# Shaping an antibody against a glutaredoxin domain

How does an antibody hold a surface where oily side chains lie among charged ones, and where helices give way to loops? Nonpolar groups tend to favor burial, while polar groups pay a price for leaving water unless they find new partners. This site on the glutaredoxin domain-containing protein of a Thermoprotei archaeon presents both kinds side by side.

Target sequence: MVKNPEVYLFVEKNNNECLKAEELLRSLNIPFILIDVDKNGVRGWMLKDFGTMEVPLLATQNAVVIGLKNIENFVKNNIIKPL

The binder is an antibody Fv, made of the variable domains of a heavy chain (HC) and a light chain (LC).

Starting design: VH: EVQLLESGGGLVQPGGSLRLSCAASGFTFSDYTMSWVRQAPGKGLEWVSSIIAEFDYTYYADSVKGRFTISRDNSKNTLYLQMNSLRAEDTAVYYCARIGYGYSPSGYAFDVWGQGTTVTVSS VL: QAVLTQPASLSASPGASASLTCTLRSGLSVGDLSIYWYQQKPGSPPQYLLRYKSDSDKQQGSGVPSRFSGSKDASANAGILLISGLQSEDEADYYCMILVPYSDVFGGGTKLTVL

Here is the predicted structure of the unmutated complex.
Amino acid sequence: MVKNPEVYLFVEKNNNECLKAEELLRSLNIPFILIDVDKNGVRGWMLKDFGTMEVPLLATQNAVVIGLKNIENFVKNNIIKPL
Amino acid sequence: EVQLLESGGGLVQPGGSLRLSCAASGFTFSDYTMSWVRQAPGKGLEWVSSIIAEFDYTYYADSVKGRFTISRDNSKNTLYLQMNSLRAEDTAVYYCARIGYGYSPSGYAFDVWGQGTTVTVSS
Amino acid sequence: QAVLTQPASLSASPGASASLTCTLRSGLSVGDLSIYWYQQKPGSPPQYLLRYKSDSDKQQGSGVPSRFSGSKDASANAGILLISGLQSEDEADYYCMILVPYSDVFGGGTKLTVL
Repeated sequence: MVKNPEVYLFVEKNNNECLKAEELLRSLNIPFILIDVDKNGVRGWMLKDFGTMEVPLLATQNAVVIGLKNIENFVKNNIIKPL
Repeated sequence: EVQLLESGGGLVQPGGSLRLSCAASGFTFSDYTMSWVRQAPGKGLEWVSSIIAEFDYTYYADSVKGRFTISRDNSKNTLYLQMNSLRAEDTAVYYCARIGYGYSPSGYAFDVWGQGTTVTVSS
Repeated sequence: QAVLTQPASLSASPGASASLTCTLRSGLSVGDLSIYWYQQKPGSPPQYLLRYKSDSDKQQGSGVPSRFSGSKDASANAGILLISGLQSEDEADYYCMILVPYSDVFGGGTKLTVL
């Protein structure tokens, strides 16, 4: 059974660019896991693993994409294989 | 009341072009992702194309990719479908449809549909 | 193999129940996806009925009677639309739909006859 690659979206509450990034992924039917950066030391993990705490941040097996504009460009270039 | 009204259908020869329009009213058009869905005579529904609000991103079914172009003019509350290189298999009723906004009761369903406009591609 | 498979037709008596299936092809798991259902009567556009992902993640369309409900059969890899207490106005075509990346996919539809 072939599944889409795991996609993570790191967001903070009350951030307009994070809301727009989330709506973009949902509008393209891209499955993702939403990570609230204000919980459970998540910002610390981001700094350790990605070198930044900036949001929105999209992460896959092969890419870390920082900021709404860069996320827009990335998803337009086919981060998930269609059926 | 929320309404979608398609126009621009007609009879066209194979290889021809046609532009469909969909006039929207009763909602904030620019906030919604809009779609075209078609139905060939006696057949089921087939999604054709969508244009995402806010991002100018368009995506297409493989069957129409490279031949059809979806666009919108938010100042006129109008959705368009430019159909080029038409084939007999493009013969269908073409529906304009609205995809529900993320937190609306309908979620991402096609929650509002027009009455459709008929495109016939025949020699 | 089609992405979604629905039986072409189904008949049931007034007052009975109808169970309409929407089977996903191998490579897709019904457990991972919301299944959307639409009703279409002759000469009319489709109308949204409901969405079902799980008992805690579902939504009834506006004005849709509670006798319409969604479920899943995981062993058959299928979504199910249940219509109980069938009425003559339930005679229609029924379409399932799923959302996959960069695409919306409909089933072929089931014609429900109420006899």

All structures and outcomes here are computed from models of the interface, rather than measured. Binder residues are marked HC or LC, and numbering runs sequentially along each chain instead of following an antibody scheme. Each variant is made from the parent sequence, meaning the best design up to that point, and is compared with it.

## CDR-L3 and the target's tail

What follows from replacing P with L at LC position 101? Predicted affinity is far lower. In the parent sequence, LC P101 rests against target I80, near the end of the target chain. The variant cannot be placed on the target reliably, so the contacts of the leucine are unknown. Proline restricts its own backbone, and a plausible inference is that it holds CDR-L3 in a shape that leucine does not maintain.

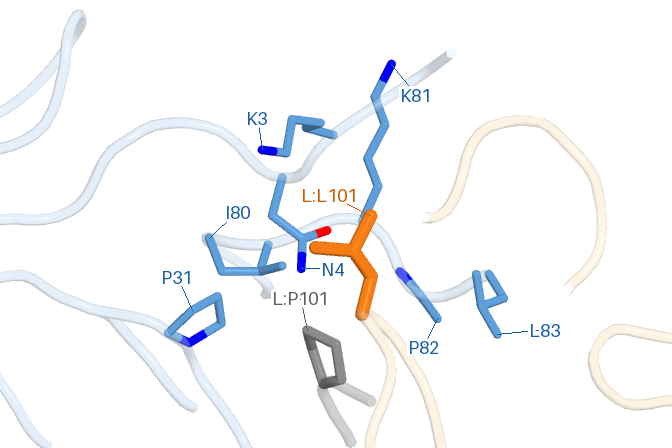
P to L at LC position 101, overlaid on the parent's pose, with the old side chain in gray, the new one in orange and target residues, including P31, I80 and L83, in blue. In every panel, a dashed line is a polar contact in that particular model; the description keeps to bonds found in a majority of the models.

How does V to Q at LC position 100 fare? It is predicted to destabilize the complex. LC V100 makes a hydrogen bond from its backbone to target N29 and lies against target L83. Glutamine could offer the same backbone bond, but this variant has no dependable binding geometry. Its longer, polar side chain is probably a poorer neighbor for a leucine than the compact, nonpolar valine.

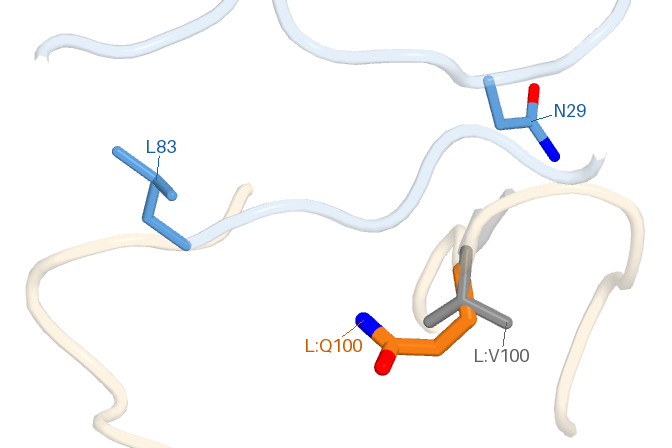
V to Q at LC position 100, with target N29 and L83.

## Heavy-chain loops near target S27

What about I to R at HC position 99? The modelled interface improves, and this variant becomes the parent sequence. HC I99, in CDR-H3, has no consistent contact with the target, whereas arginine forms hydrogen bonds to the backbone of target S27 and to target N29. Here a target helix ends in a loop, an arrangement that often leaves carbonyl oxygens available. Arginine's reach and its several hydrogen-bond donors seem well suited to such a spot.

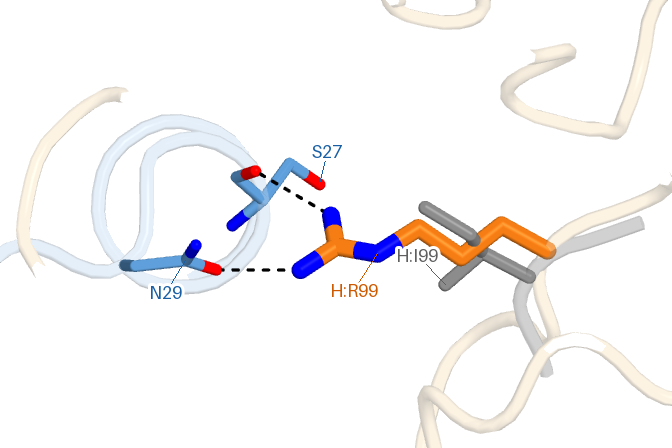
I to R at HC position 99, with target S27 and N29.

With HC R99 carried forward, what does T to A at HC position 33 do? Predicted affinity is lower. HC T33, in CDR-H1, only grazes target S27, and alanine makes no lasting contact. So faint a contact hardly explains the result, though threonine may also help to position neighboring binder residues.

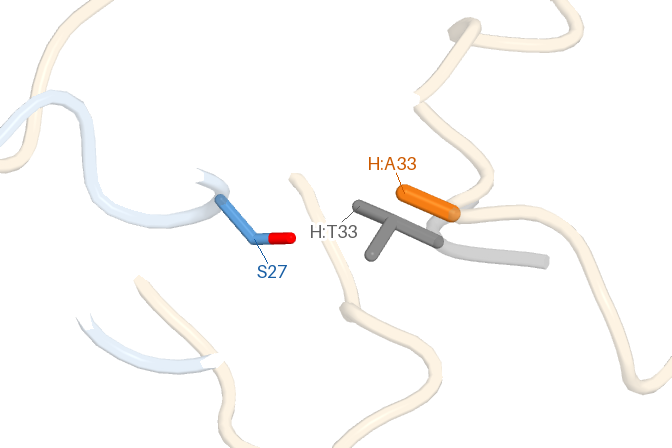
T to A at HC position 33, beside target S27.

## CDR-H2 and the helical face

How does the complex respond to F to L at HC position 55? The modelled interface deteriorates. HC F55 lies across target K20, L24 and E72, linking two helical segments. Leucine keeps the first two contacts but no longer reaches target E72. Elsewhere, HC Y57 gains contact with target V75 and HC Y108 with target S27, without making up the difference. Nonpolar character alone appears insufficient, and the breadth of the ring probably matters.

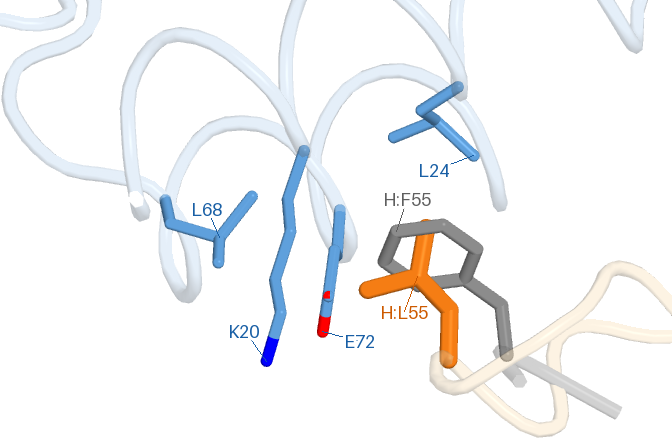
F to L at HC position 55, among target K20, L24, L68 and E72.

And F to K at HC position 55? This replacement is also predicted to destabilize the complex. Lysine touches target E72 and forms a salt bridge with it, but gives up the ring's packing against target K20 and L24. It also brings a positive charge close to that of target K20. Where opposite charges flank a nonpolar patch, attraction to one can come with repulsion from the other, and here the salt bridge seems not to cover the losses.

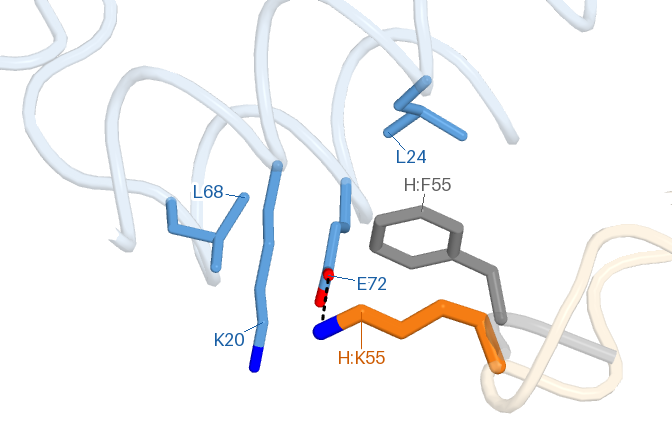
F to K at HC position 55, with target K20, L24, L68 and E72.

## The CDR3 loops of both chains

What is the effect of Y to K at LC position 102? The modelled interface deteriorates sharply. LC Y102 nestles against target L28, I30 and I80, shares a backbone-to-backbone hydrogen bond with target L28, and makes another hydrogen bond to the backbone of target V75. No trustworthy bound arrangement emerges with lysine. A flexible, charged side chain is presumably a poor substitute for a broad ring among these nonpolar residues.

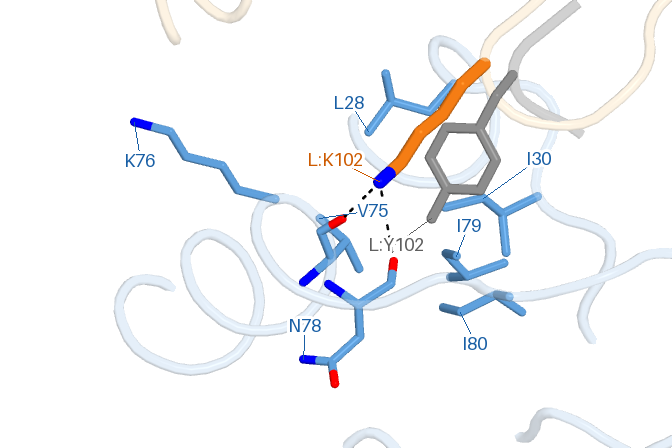
Y to K at LC position 102, with target residues including L28, I30, V75 and I80.

On the other chain, what comes of G to Y at HC position 102? Predicted affinity is essentially unchanged, and the parent sequence keeps its glycine. That glycine just brushes target E23, while tyrosine leans on target R26. HC Y108 also gains packing and a hydrogen bond at target S27, and LC Y102 gains a hydrogen bond to the backbone of target I79. Why these additions bring no net benefit is unclear from the contacts, although losing glycine's flexibility could offset them.

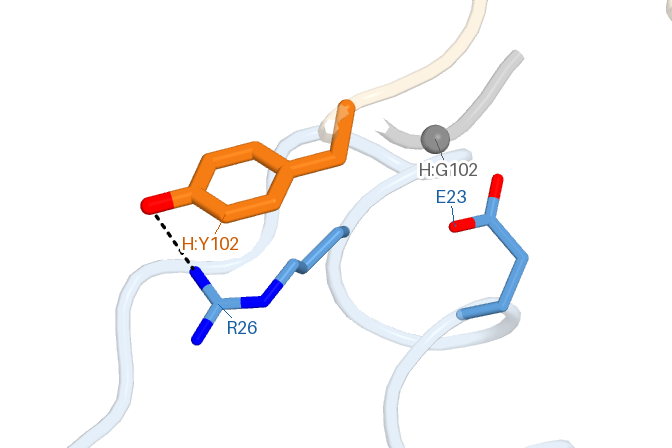
G to Y at HC position 102, with target E23 and R26.

Back in CDR-L3, what does Y to V at LC position 102 yield? Predicted affinity is much lower. The tyrosine's contacts with target L28, I30, V75 and I80 give way to a model with no settled placement. Valine is nonpolar, like this patch of the target, but it is short and has no hydroxyl. The position therefore seems to call for tyrosine's size, shape or hydrogen bonding as well as an oily surface.

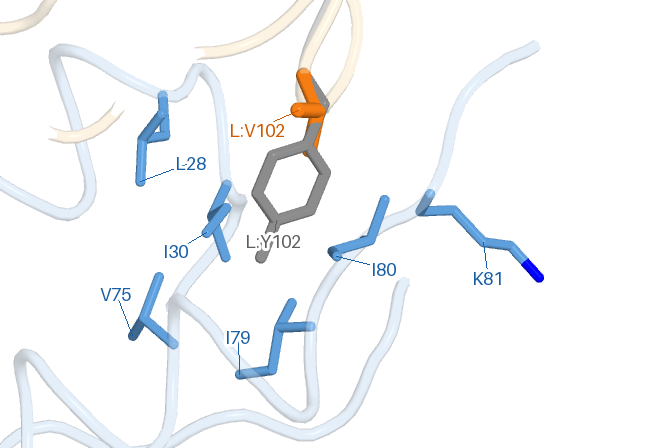
Y to V at LC position 102, with target residues including L28, I30, V75 and I80.

## CDR-H2 between target K20 and E72

Where does F to Q at HC position 55 lead? It lowers predicted affinity. Glutamine keeps contact with target E72 but loses target K20 and L24, and LC V3 also loses its contact with target L83. Because glutamine is neutral, charge repulsion cannot be the whole story at this position. Leucine, lysine and glutamine each cover only part of what phenylalanine covers, which suggests that spanning the patch is what counts.

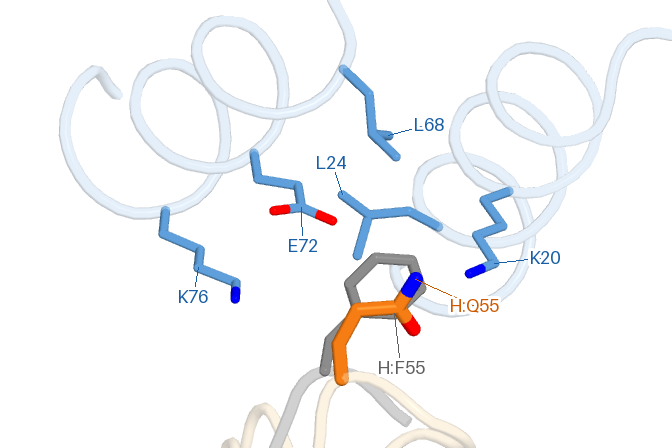
F to Q at HC position 55, with target K20, L24, L68, E72 and K76.

## The light chain against the target's loops

What happens with S to F at LC position 103? The replacement is predicted to destabilize the complex severely. LC S103 uses its backbone to hydrogen-bond with target N29, and the phenylalanine variant is too uncertain in position for its contacts to be read. Even a backbone bond depends on the side chain fitting. A bulky ring may crowd this stretch of CDR-L3 and push it away from target N29.

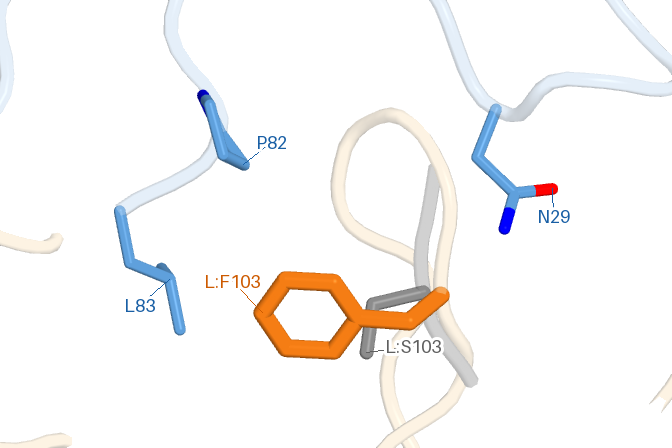
S to F at LC position 103, with target N29, P82 and L83.

How about G to F at LC position 27? The modelled interface deteriorates greatly. LC G27, in CDR-L1, has only a glancing contact with target M1, and with phenylalanine no reliable complex is obtained. That contact does not account for so large an effect. There may be no room for a ring, or the loop may need backbone angles that glycine adopts most easily.

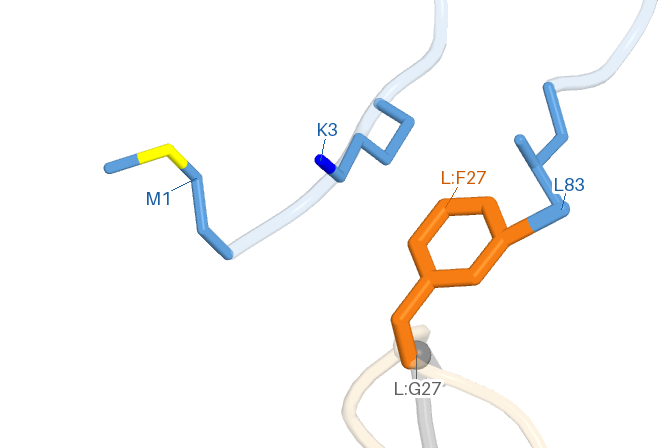
G to F at LC position 27, with target M1, K3 and L83.

## Around target V75 and K76

What does Y to L at HC position 57 bring? It is predicted to stabilize the complex, and it joins HC R99 in the parent sequence. The tyrosine contacts target L24, E72 and K76 and hydrogen-bonds to target E72, whereas leucine touches only target K76. Meanwhile, HC F55 gains contact with target L68, and LC Y102 gains a hydrogen bond to the backbone of target I79 while losing its packing against target I80. Since leucine itself touches less, the benefit may come from letting other residues settle more favorably.

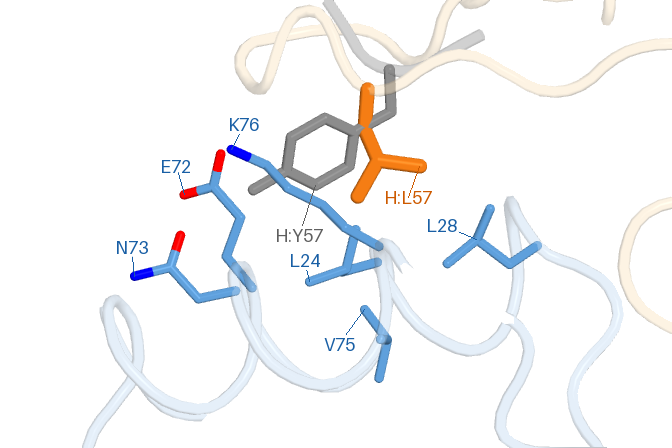
Y to L at HC position 57, with target residues including L24, E72 and K76.

In this background, how does Y to I at LC position 102 compare? Predicted affinity is far lower. Here the tyrosine sits against target L28, I30 and N78 and has hydrogen bonds to the backbones of target L28, V75 and I79. The isoleucine variant has no well-defined position on the target. Taken with lysine and valine, it suggests a need for the ring, the hydroxyl or both, though these variants cannot separate the two.

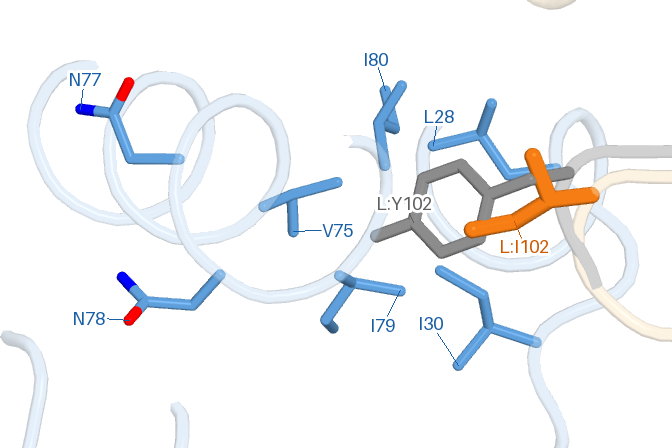
Y to I at LC position 102, with target residues including L28, I30, V75, N78 and I79.

## CDR-H3 beside target E23

What results from Y to T at HC position 101? Predicted affinity is higher, and the replacement is kept. Both tyrosine and threonine make only marginal contact with target E23, so the contacts do not explain the gain. One possibility is that the smaller, branched residue favors a useful shape of CDR-H3.

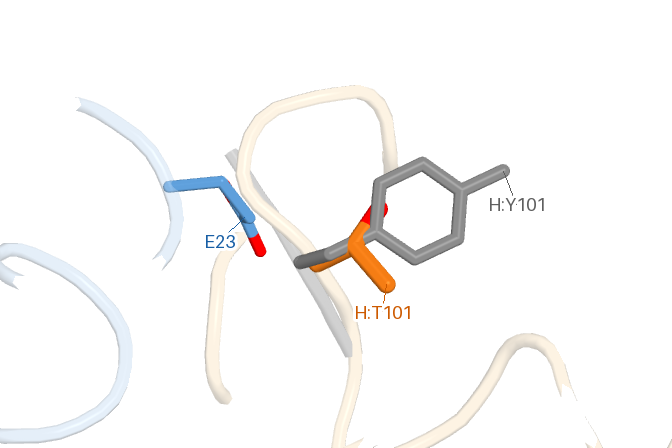
Y to T at HC position 101, beside target E23.

## The whole interface

The best design of the series combines I to R at HC position 99, Y to L at HC position 57 and Y to T at HC position 101, with the LC unchanged. Its predicted affinity is far higher than that of the starting design, and its interface is modelled with confidence.

Final sequence: VH: EVQLLESGGGLVQPGGSLRLSCAASGFTFSDYTMSWVRQAPGKGLEWVSSIIAEFDLTYYADSVKGRFTISRDNSKNTLYLQMNSLRAEDTAVYYCARRGTGYSPSGYAFDVWGQGTTVTVSS VL: QAVLTQPASLSASPGASASLTCTLRSGLSVGDLSIYWYQQKPGSPPQYLLRYKSDSDKQQGSGVPSRFSGSKDASANAGILLISGLQSEDEADYYCMILVPYSDVFGGGTKLTVL

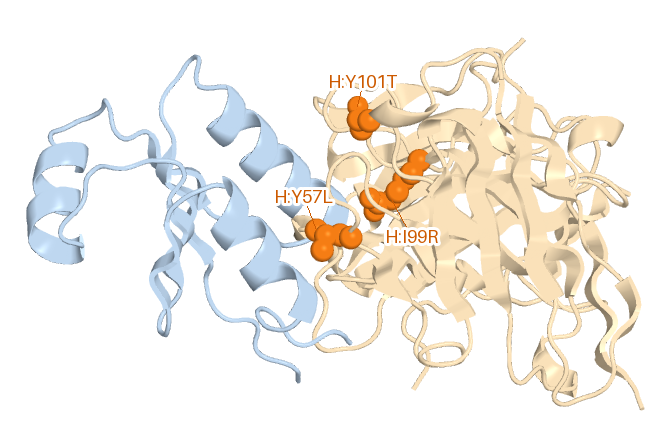
The whole final complex, with the target in pale blue, the binder in pale orange and the side chains that differ from the start as orange spheres.

## What this target wants from a binder

Around target S27 to I30, the predictions favor a network of hydrogen bonds supported by nonpolar packing. HC R99 supplies a long donor side chain, while LC D104 and the backbones of LC V100 and S103 also engage target N29. CDR-L3 does best with compact valine at LC 100, proline at LC 101, tyrosine at LC 102 and small serine at LC 103.

On the helical face, the models favor an aromatic ring at HC 55, spanning target K20, L24, L68 and E72, with leucine nearby at HC 57. In the final model, HC E54 forms a salt bridge with target K20, HC I52 and Y59 cover target L28, and HC Y108 engages target E23 and R26, although no variant tests these positions. Where contact is light, threonine is preferred at HC 33 and HC 101.

The predictions argue against bulky rings at LC 27 and LC 103, and against trading the aromatic residues at HC 55 and LC 102 for aliphatic or charged ones. They also caution against judging a replacement by its new contacts alone, since an added salt bridge or hydrogen bond need not improve the modelled interface as a whole.